# An antibody Fv against a DinB family protein

The surface this binder covers, on a DinB family protein from Bacillales, is assembled from helices, a short strand and the loops around them. It mixes hydrophobic side chains with acidic, basic and small polar ones. All structures and binding outcomes described here come from computation, and none from measurement.

Target sequence: MSVILALTVSFCLTVTHAWLGSFVLSKTSSPLLTKEVIQTMQVGDIERYFQEADRYVEEVIESFTDTFDELIEKEPSWKANGQVIGKTPRQLLIHSITHEFHHKGQIVAMLRLLNHTPENTDILVLE

Starting Fv: VH: EVQLVQSGAEVKKPGSSVKVSCKASGGTFRTYAISWVRQAPGQGLEWMGAILPIYGTPNYAQKFQGRVTITADESTSTAYMELSSLRSEDTAVYYCARDYRPSPVLGYWGQGTLVTVSS VL: NFMLTQPHSVSESPGKTVTISCTRSSGNILFEGVQWYQQRPGSAPTTVIYENNKRFSGVPDRFSGSIDSSSNSASLTISGLKTEDEADYYCQSYDFTSQALIFGGGTKLTVL

This is the structural model for those sequences.
């Protein structure tokens, strides 16, 4: 996996770690990866990060069915000023999924710019 | 502002159970995890488990699986830890702690509850 | 699970600087935040540093935290050492695999 692709995929999944893993589930204290960490990640670290994100999504879907619309008011761990915000599990699940689709589009656009192969709708690197 | 007040010290016989309470005030109870951490005399801190009240399902350290039960009562803003089949090695101070933010940052600690297990 | 290894004890003179180490046995220490707790004799722990290098409310700026990724370790540094800093210090991180909090063994700081 190229360094650019790895960074984009990792950034995509950071939103899920932050909102679902940390804010909703209280299961990680450092949901955002630093640039230093991203630059040093190996394939196994990326795979683990995907597995963690998938687990968080599953836990929210399965365990918050009756509370999807309940307001969670707390201080996000990644915000410096300690501002309390209110979000529901439904809002955050939709946000995380939408963010993943958005970044998939960015990844496809970057591959097209690098390869200039506009005729492939499901483009992967052909060269 | 967040305060955690625990129940008083207990003396127990081997084979019995103990249930320690942790009443939270001064903040939101429902959406912050409460952990239980114990410390045997002269020893370090040992995490036993946690509960996020809105989630409802507790999470236990493997060492205590099957002997510990952690619950939360939202109507009284109180968490409980019950340890069964007590042994002398379970003599310790038991702390509850609430997340400063999402777990696992333990920002607010109870005063501790000494549980003594002796014949 | 991973382990967090701390020296059993450290000592230093008032006004000097001391560093307490915390080495993670497996997995990248940067992946999960490292917390530091202070416990004075007979008291409950209190939070000093969270998320590697952030000071908890009310903690003097002479307390600092850092990460050395090459040694997979965290450090708590206390400059301008005072007698009231004499305490046990614990590092802590989260193990995603077991979903457990992992504490280091603790370090007794003596201020001579």

Binder residues carry H: for the heavy chain or L: for the light chain, and target residues have no prefix. Numbering runs sequentially along each chain rather than following an antibody scheme. Each mutant is made from, and compared with, the incumbent, the best design so far.

## The heavy and light chain loops

What happens when CDR-H3 takes H:R101L and H:S103G together? The mutant ranks lower than the starting design. It gives up a positive charge and a hydroxyl, but neither design has a reliable placement on the target, so no particular contact can be blamed.

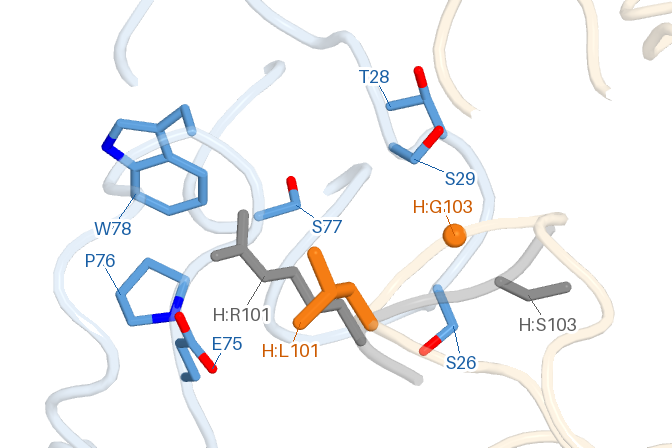
H:R101L and H:S103G near S26, T28, S29 and E75 to W78, with old side chains in gray, new ones in orange and target residues in blue. Here and below, any dashes link polar atoms that lie close in one sampled model; the text goes by what most predictions agree on, which may be fewer bonds.

How does L:Q99Y fare in CDR-L3? It ranks lower. An aromatic ring replaces an amide, and how the antibody sits on the target is uncertain with either.

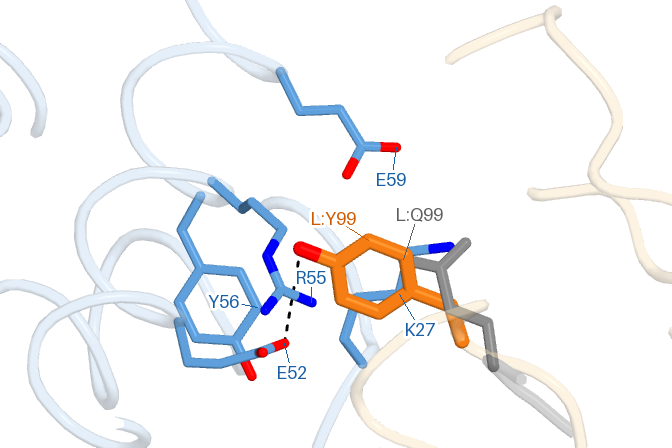
L:Q99Y with target residues K27, E52, R55, Y56 and E59.

What about pairing H:T31Q in CDR-H1 with L:E32I in CDR-L1? The pair ranks below the incumbent. One substitution lengthens a polar side chain and the other trades an acid for a hydrocarbon, with no dependable contacts to explain the result.

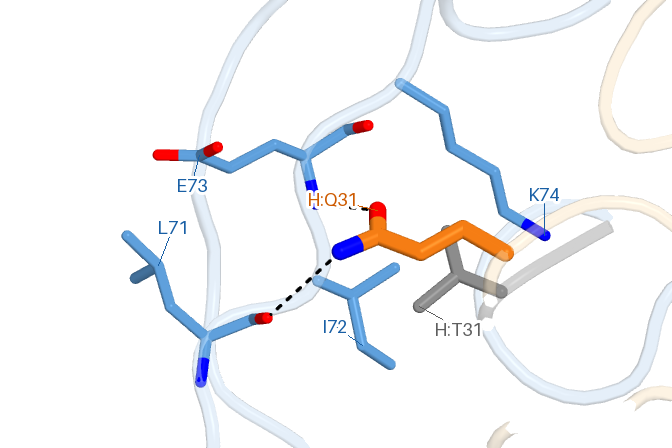
H:T31Q beside L71, I72, E73 and K74.

Where do H:T31M and L:F31D, in the same loops, leave the design? They leave it lower in the ranking. The heavy chain gains a flexible hydrophobic group while the light chain swaps a ring for a charge, and the binding mode stays unresolved.

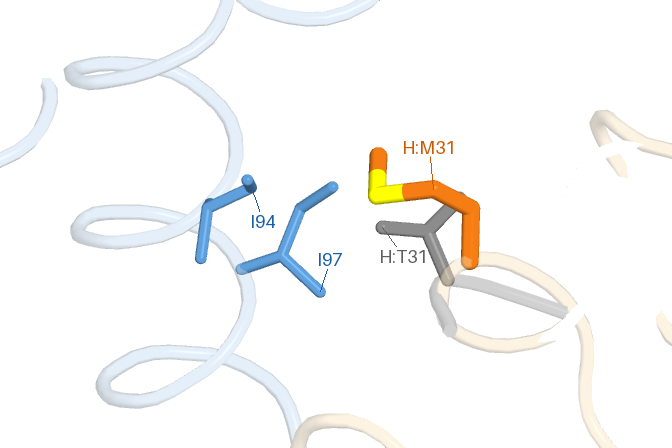
H:T31M near I94 and I97, with the old binder laid onto the new pose.

What does L:F31R do on its own? This mutant also ranks lower. Both charged replacements of L:F31 now appear in lower-ranked designs, which may reflect a preference for the ring, although only this one is isolated and neither gives a trustworthy structure.

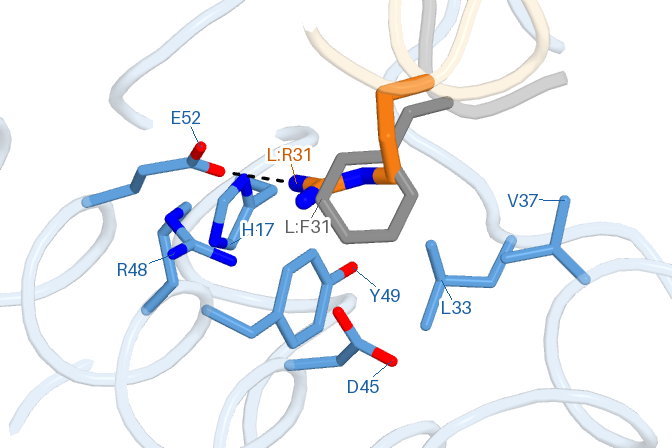
L:F31R among target residues including V37, D45, R48 and Y49.

How does H:T31Q do when its partner is L:L30A, in CDR-L1? The combination ranks lower. Alanine removes most of leucine's hydrophobic surface, but the placement is doubtful and the effects of the substitutions cannot be separated.

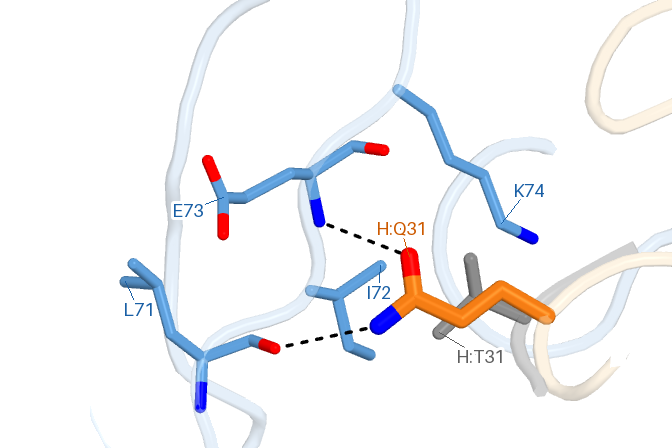
H:T31Q alongside the target segment from L71 to K74.

What follows from L:F96K in CDR-L3? The design drops in rank. A flexible cation replaces a flat hydrophobic ring, so lost packing is a possible cause, though the model is too uncertain to show it.

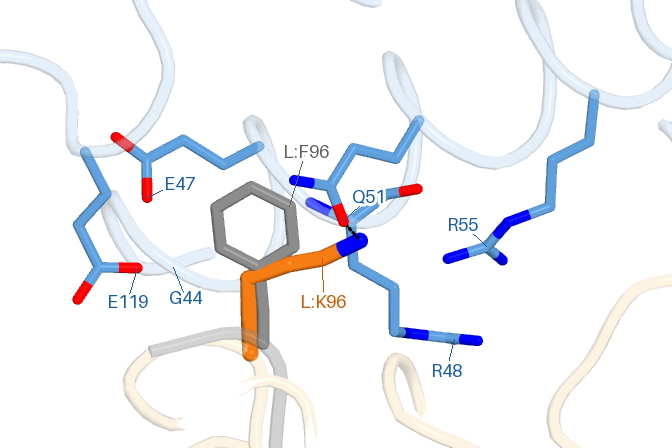
L:F96K near target E47, R48, Q51 and R55, with the old binder superimposed on the new pose.

What if tryptophan enters both CDR-H1 and CDR-H3, through H:Y32W and H:D99W? The result ranks lower. Both positions grow and one loses its charge, without yielding a credible interface to interpret.

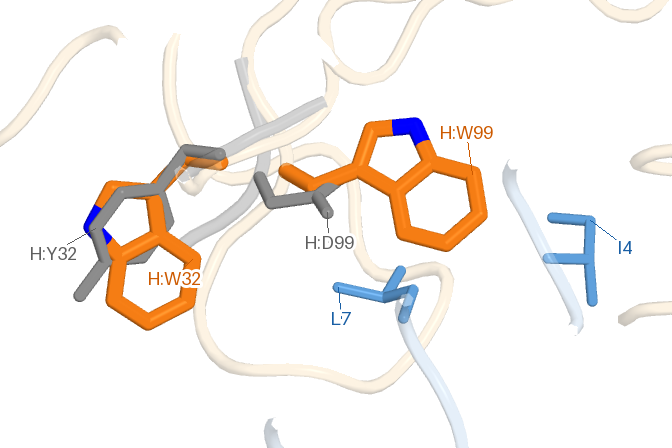
H:Y32W and H:D99W near I4 and L7, with the old binder overlaid on the new pose.

How do H:R30F in CDR-H1 and H:Y55V in CDR-H2 compare with the original residues? They rank lower, and the starting design remains the incumbent. A charge gives way to a ring, and a ring to a small branched group, but again the contacts are too unsure to offer a reason.

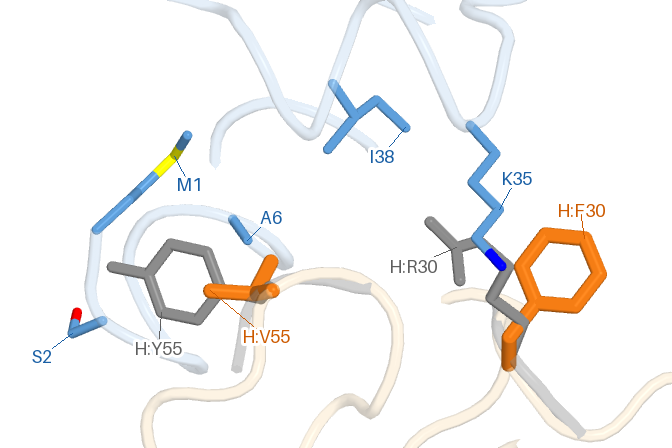
H:R30F and H:Y55V with M1, S2, A6, K35 and I38, the old binder laid onto the new pose.

## The patch around K27 and E59

What is the effect of H:Y55R in CDR-H2 together with L:Q99D in CDR-L3? This mutant ranks far higher and becomes the incumbent, so both substitutions carry forward. The antibody now has a well-defined modelled position. H:R55 forms a salt bridge with E59, hydrogen-bonds to S63 and rests against S63 and F64, while L:D99 forms a salt bridge with K27.

The target presents opposite charges close together, and the binder answers each with its complement. There is a possible cost, since H:R55 also lies near K27 and L:D99 near E59. The attractions plausibly outweigh those repulsions, but neither substitution is tested alone, so the credit belongs to the pair.

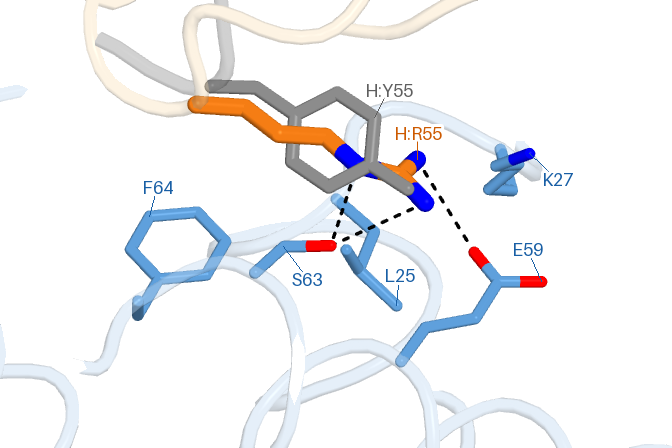
H:Y55R with L25, K27, E59, S63 and F64.

## The short strand and the loop beyond it

Does it matter which cation sits at H:101, as tested by H:R101K? The ranking hardly moves, and the incumbent keeps its arginine. H:R101 lies against E75 and S77 and makes a salt bridge to E75, whereas lysine retains only the packing with E75. That salt bridge therefore seems to contribute little.

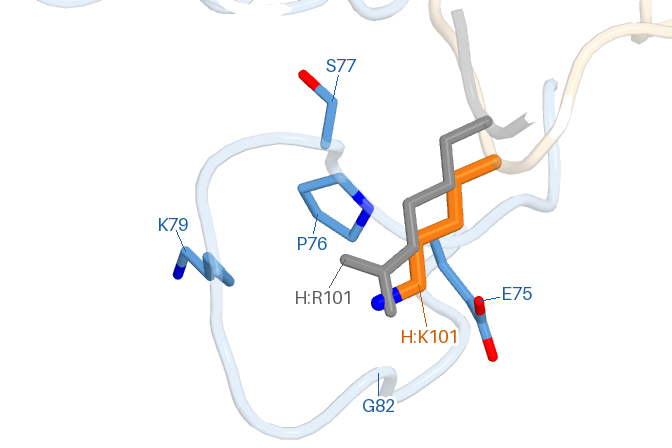
H:R101K near E75, P76, S77, K79 and G82.

What comes of combining H:T31F with H:D99N? The mutant ranks higher and takes over as incumbent. Threonine at H:31 packs only against I72, while phenylalanine spreads across L71, I72 and E73 and preserves the backbone hydrogen bond to K74. At H:99, aspartate merely grazes S26, but asparagine hydrogen-bonds to that residue's backbone.

Either change could account for the gain. A broad ring covers more of the strand, and an amide can donate a hydrogen bond where a carboxylate cannot.

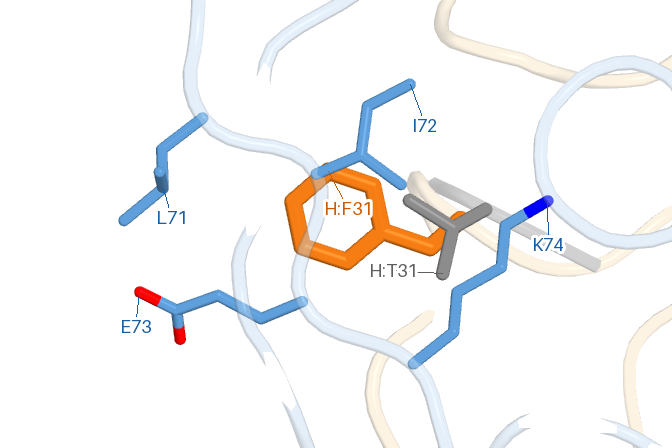
H:T31F against L71, I72, E73 and K74.

How does CDR-H3 respond to H:P102S? Serine ranks higher, and this mutant is the new incumbent. Proline lies against S22, F23, K74, E75 and P76, with a backbone hydrogen bond to S22. Serine keeps that bond and the K74 contact, and exchanges the remaining packing for hydrogen bonds: its side chain reaches S22 and the backbone of S77, and its backbone pairs with that of E75.

Elsewhere, L:Y94 gains contact with T28 and H:R101 loses its salt bridge to E75, again suggesting that the bridge is dispensable. A small residue free of proline's ring, and with a backbone NH to offer, probably fits this polar site more easily.

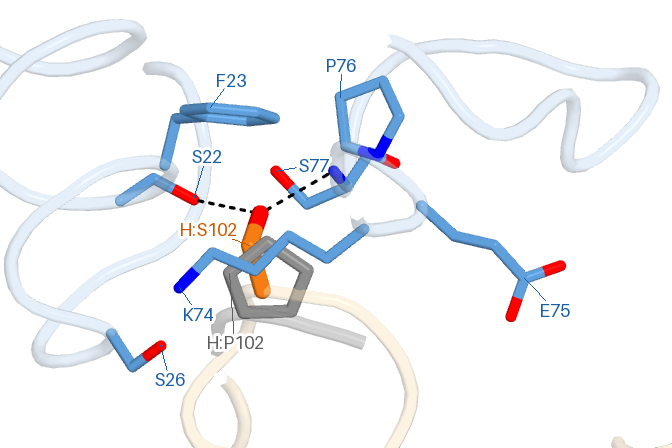
H:P102S with S22, F23, S26 and K74 to S77.

What happens with an aromatic residue at the same position, H:S102Y? It ranks lower, so serine stays. Tyrosine leans on E75, P76 and S77 but makes none of serine's hydrogen bonds. Other contacts disappear too: H:F31 no longer packs against K74, H:Y32 loses its bond to the E75 backbone, and L:L30 leaves E36. The H:R101 salt bridge returns without making up the difference. The ring is likely too bulky here and displaces the surrounding loops.

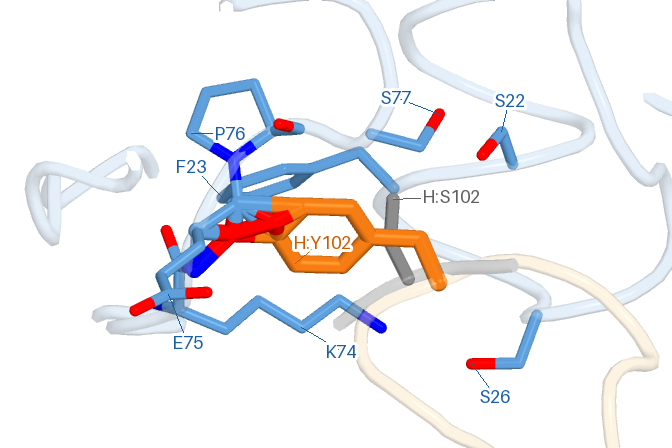
H:S102Y with S22, F23, S26 and K74 to S77.

Where does a mutant with H:F31Y and H:R101N stand? It ranks about level with the incumbent and is not carried forward. Tyrosine keeps the contacts from I72 to K74, and trades packing against L71 for hydrogen bonds to E70 and the L71 backbone. Asparagine lies along E75, P76 and S77 but lacks arginine's bond to the K79 backbone.

Meanwhile H:Y32 gains a hydrogen bond to E75, H:S103 meets S29, and L:E51 loses its bond to S29. New hydrogen bonds need not bring a net gain, perhaps because polar groups must give up water to form them.

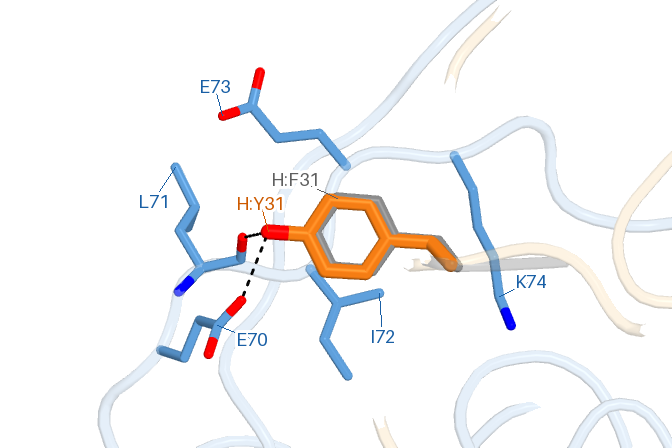
H:F31Y beside E70, L71, I72, E73 and K74.

And if H:F31Y is paired with H:S102G instead? The rank is again essentially unchanged, and the incumbent holds. Tyrosine makes the same contacts as in the previous mutant. Glycine retains only the backbone hydrogen bond to S22, and L:E51 again loses its bond to S29.

So much of serine's network vanishes at so little cost that smallness and backbone freedom may matter more at H:102 than the hydroxyl. This reading fits proline and tyrosine too, although compensation by H:Y31 cannot be excluded.

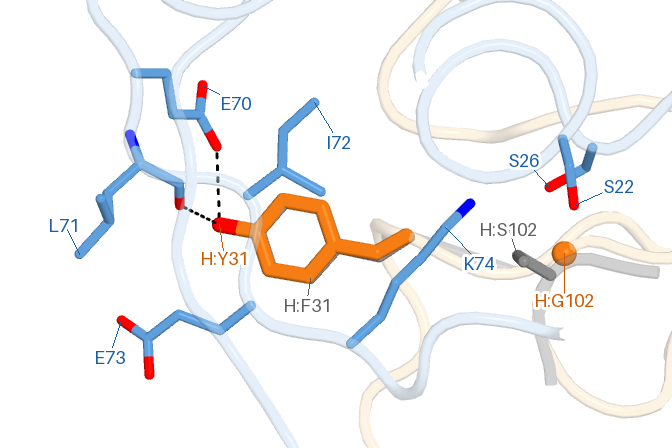
H:F31Y and H:S102G with S22, S26 and E70 to K74.

## The helical surface around E36 and D45

What does a positive charge in CDR-L1, from L:L30R, do? The mutant ranks about the same, and leucine is retained. Leucine rests on E36 and T40, while arginine contacts V37 and forms a salt bridge with D45. The framework residue L:S69 also loses its hydrogen bond to E36. One set of contacts appears to replace another of similar worth.

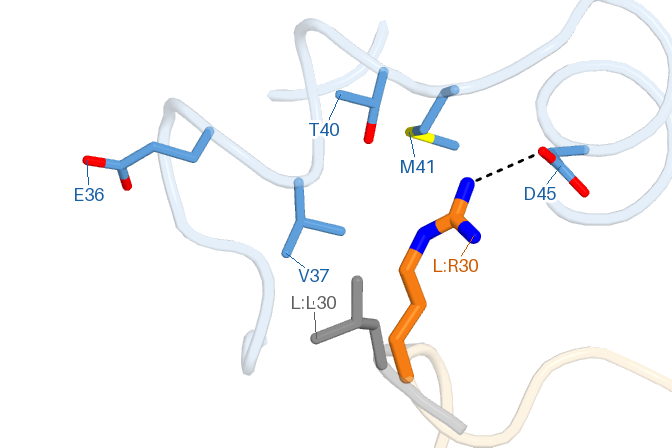
L:L30R near E36, V37, T40, M41 and D45.

## The whole interface

The best design overall is the incumbent carrying H:T31F, H:Y55R, H:D99N, H:P102S and L:Q99D. It ranks far higher than the start, and its interface is predicted with confidence.

Final Fv: VH: EVQLVQSGAEVKKPGSSVKVSCKASGGTFRFYAISWVRQAPGQGLEWMGAILPIRGTPNYAQKFQGRVTITADESTSTAYMELSSLRSEDTAVYYCARNYRSSPVLGYWGQGTLVTVSS VL: NFMLTQPHSVSESPGKTVTISCTRSSGNILFEGVQWYQQRPGSAPTTVIYENNKRFSGVPDRFSGSIDSSSNSASLTISGLKTEDEADYYCQSYDFTSDALIFGGGTKLTVL

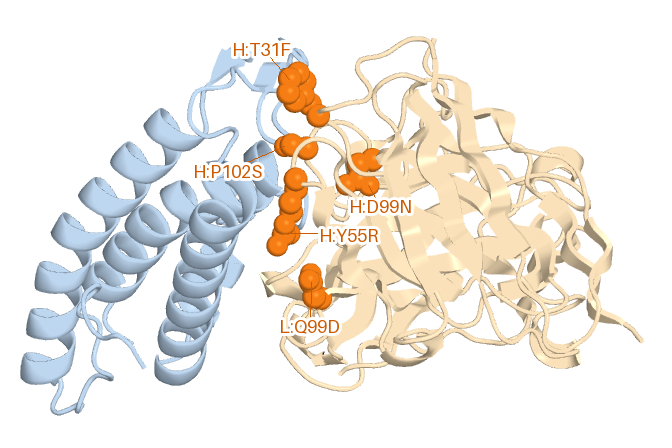
The final complex, with the target in pale blue, the binder in pale orange and side chains that differ from the start as orange spheres.

The predictions favor a binder that matches the target's neighboring charges, with arginine at H:55 facing E59 and aspartate at L:99 facing K27. They also favor an aromatic ring at H:31 over the strand, together with an amide at H:99 by the S26 backbone. The evidence in each case supports the pair as a unit. At H:102 they favor a small residue, with serine preferred to proline and glycine tolerated alongside H:Y31.

On the light chain, the predictions favor keeping the rings of L:F31, which covers V37, D45 and Y49 in the final model, and L:F96, which lies against target E52, R55 and Y56. There is more latitude at H:101 and L:30, where losing or gaining a salt bridge barely alters the rank. The changes to avoid are a bulky ring at H:102 and, on the less certain evidence of the early mutants, charges in place of L:F31 or L:F96.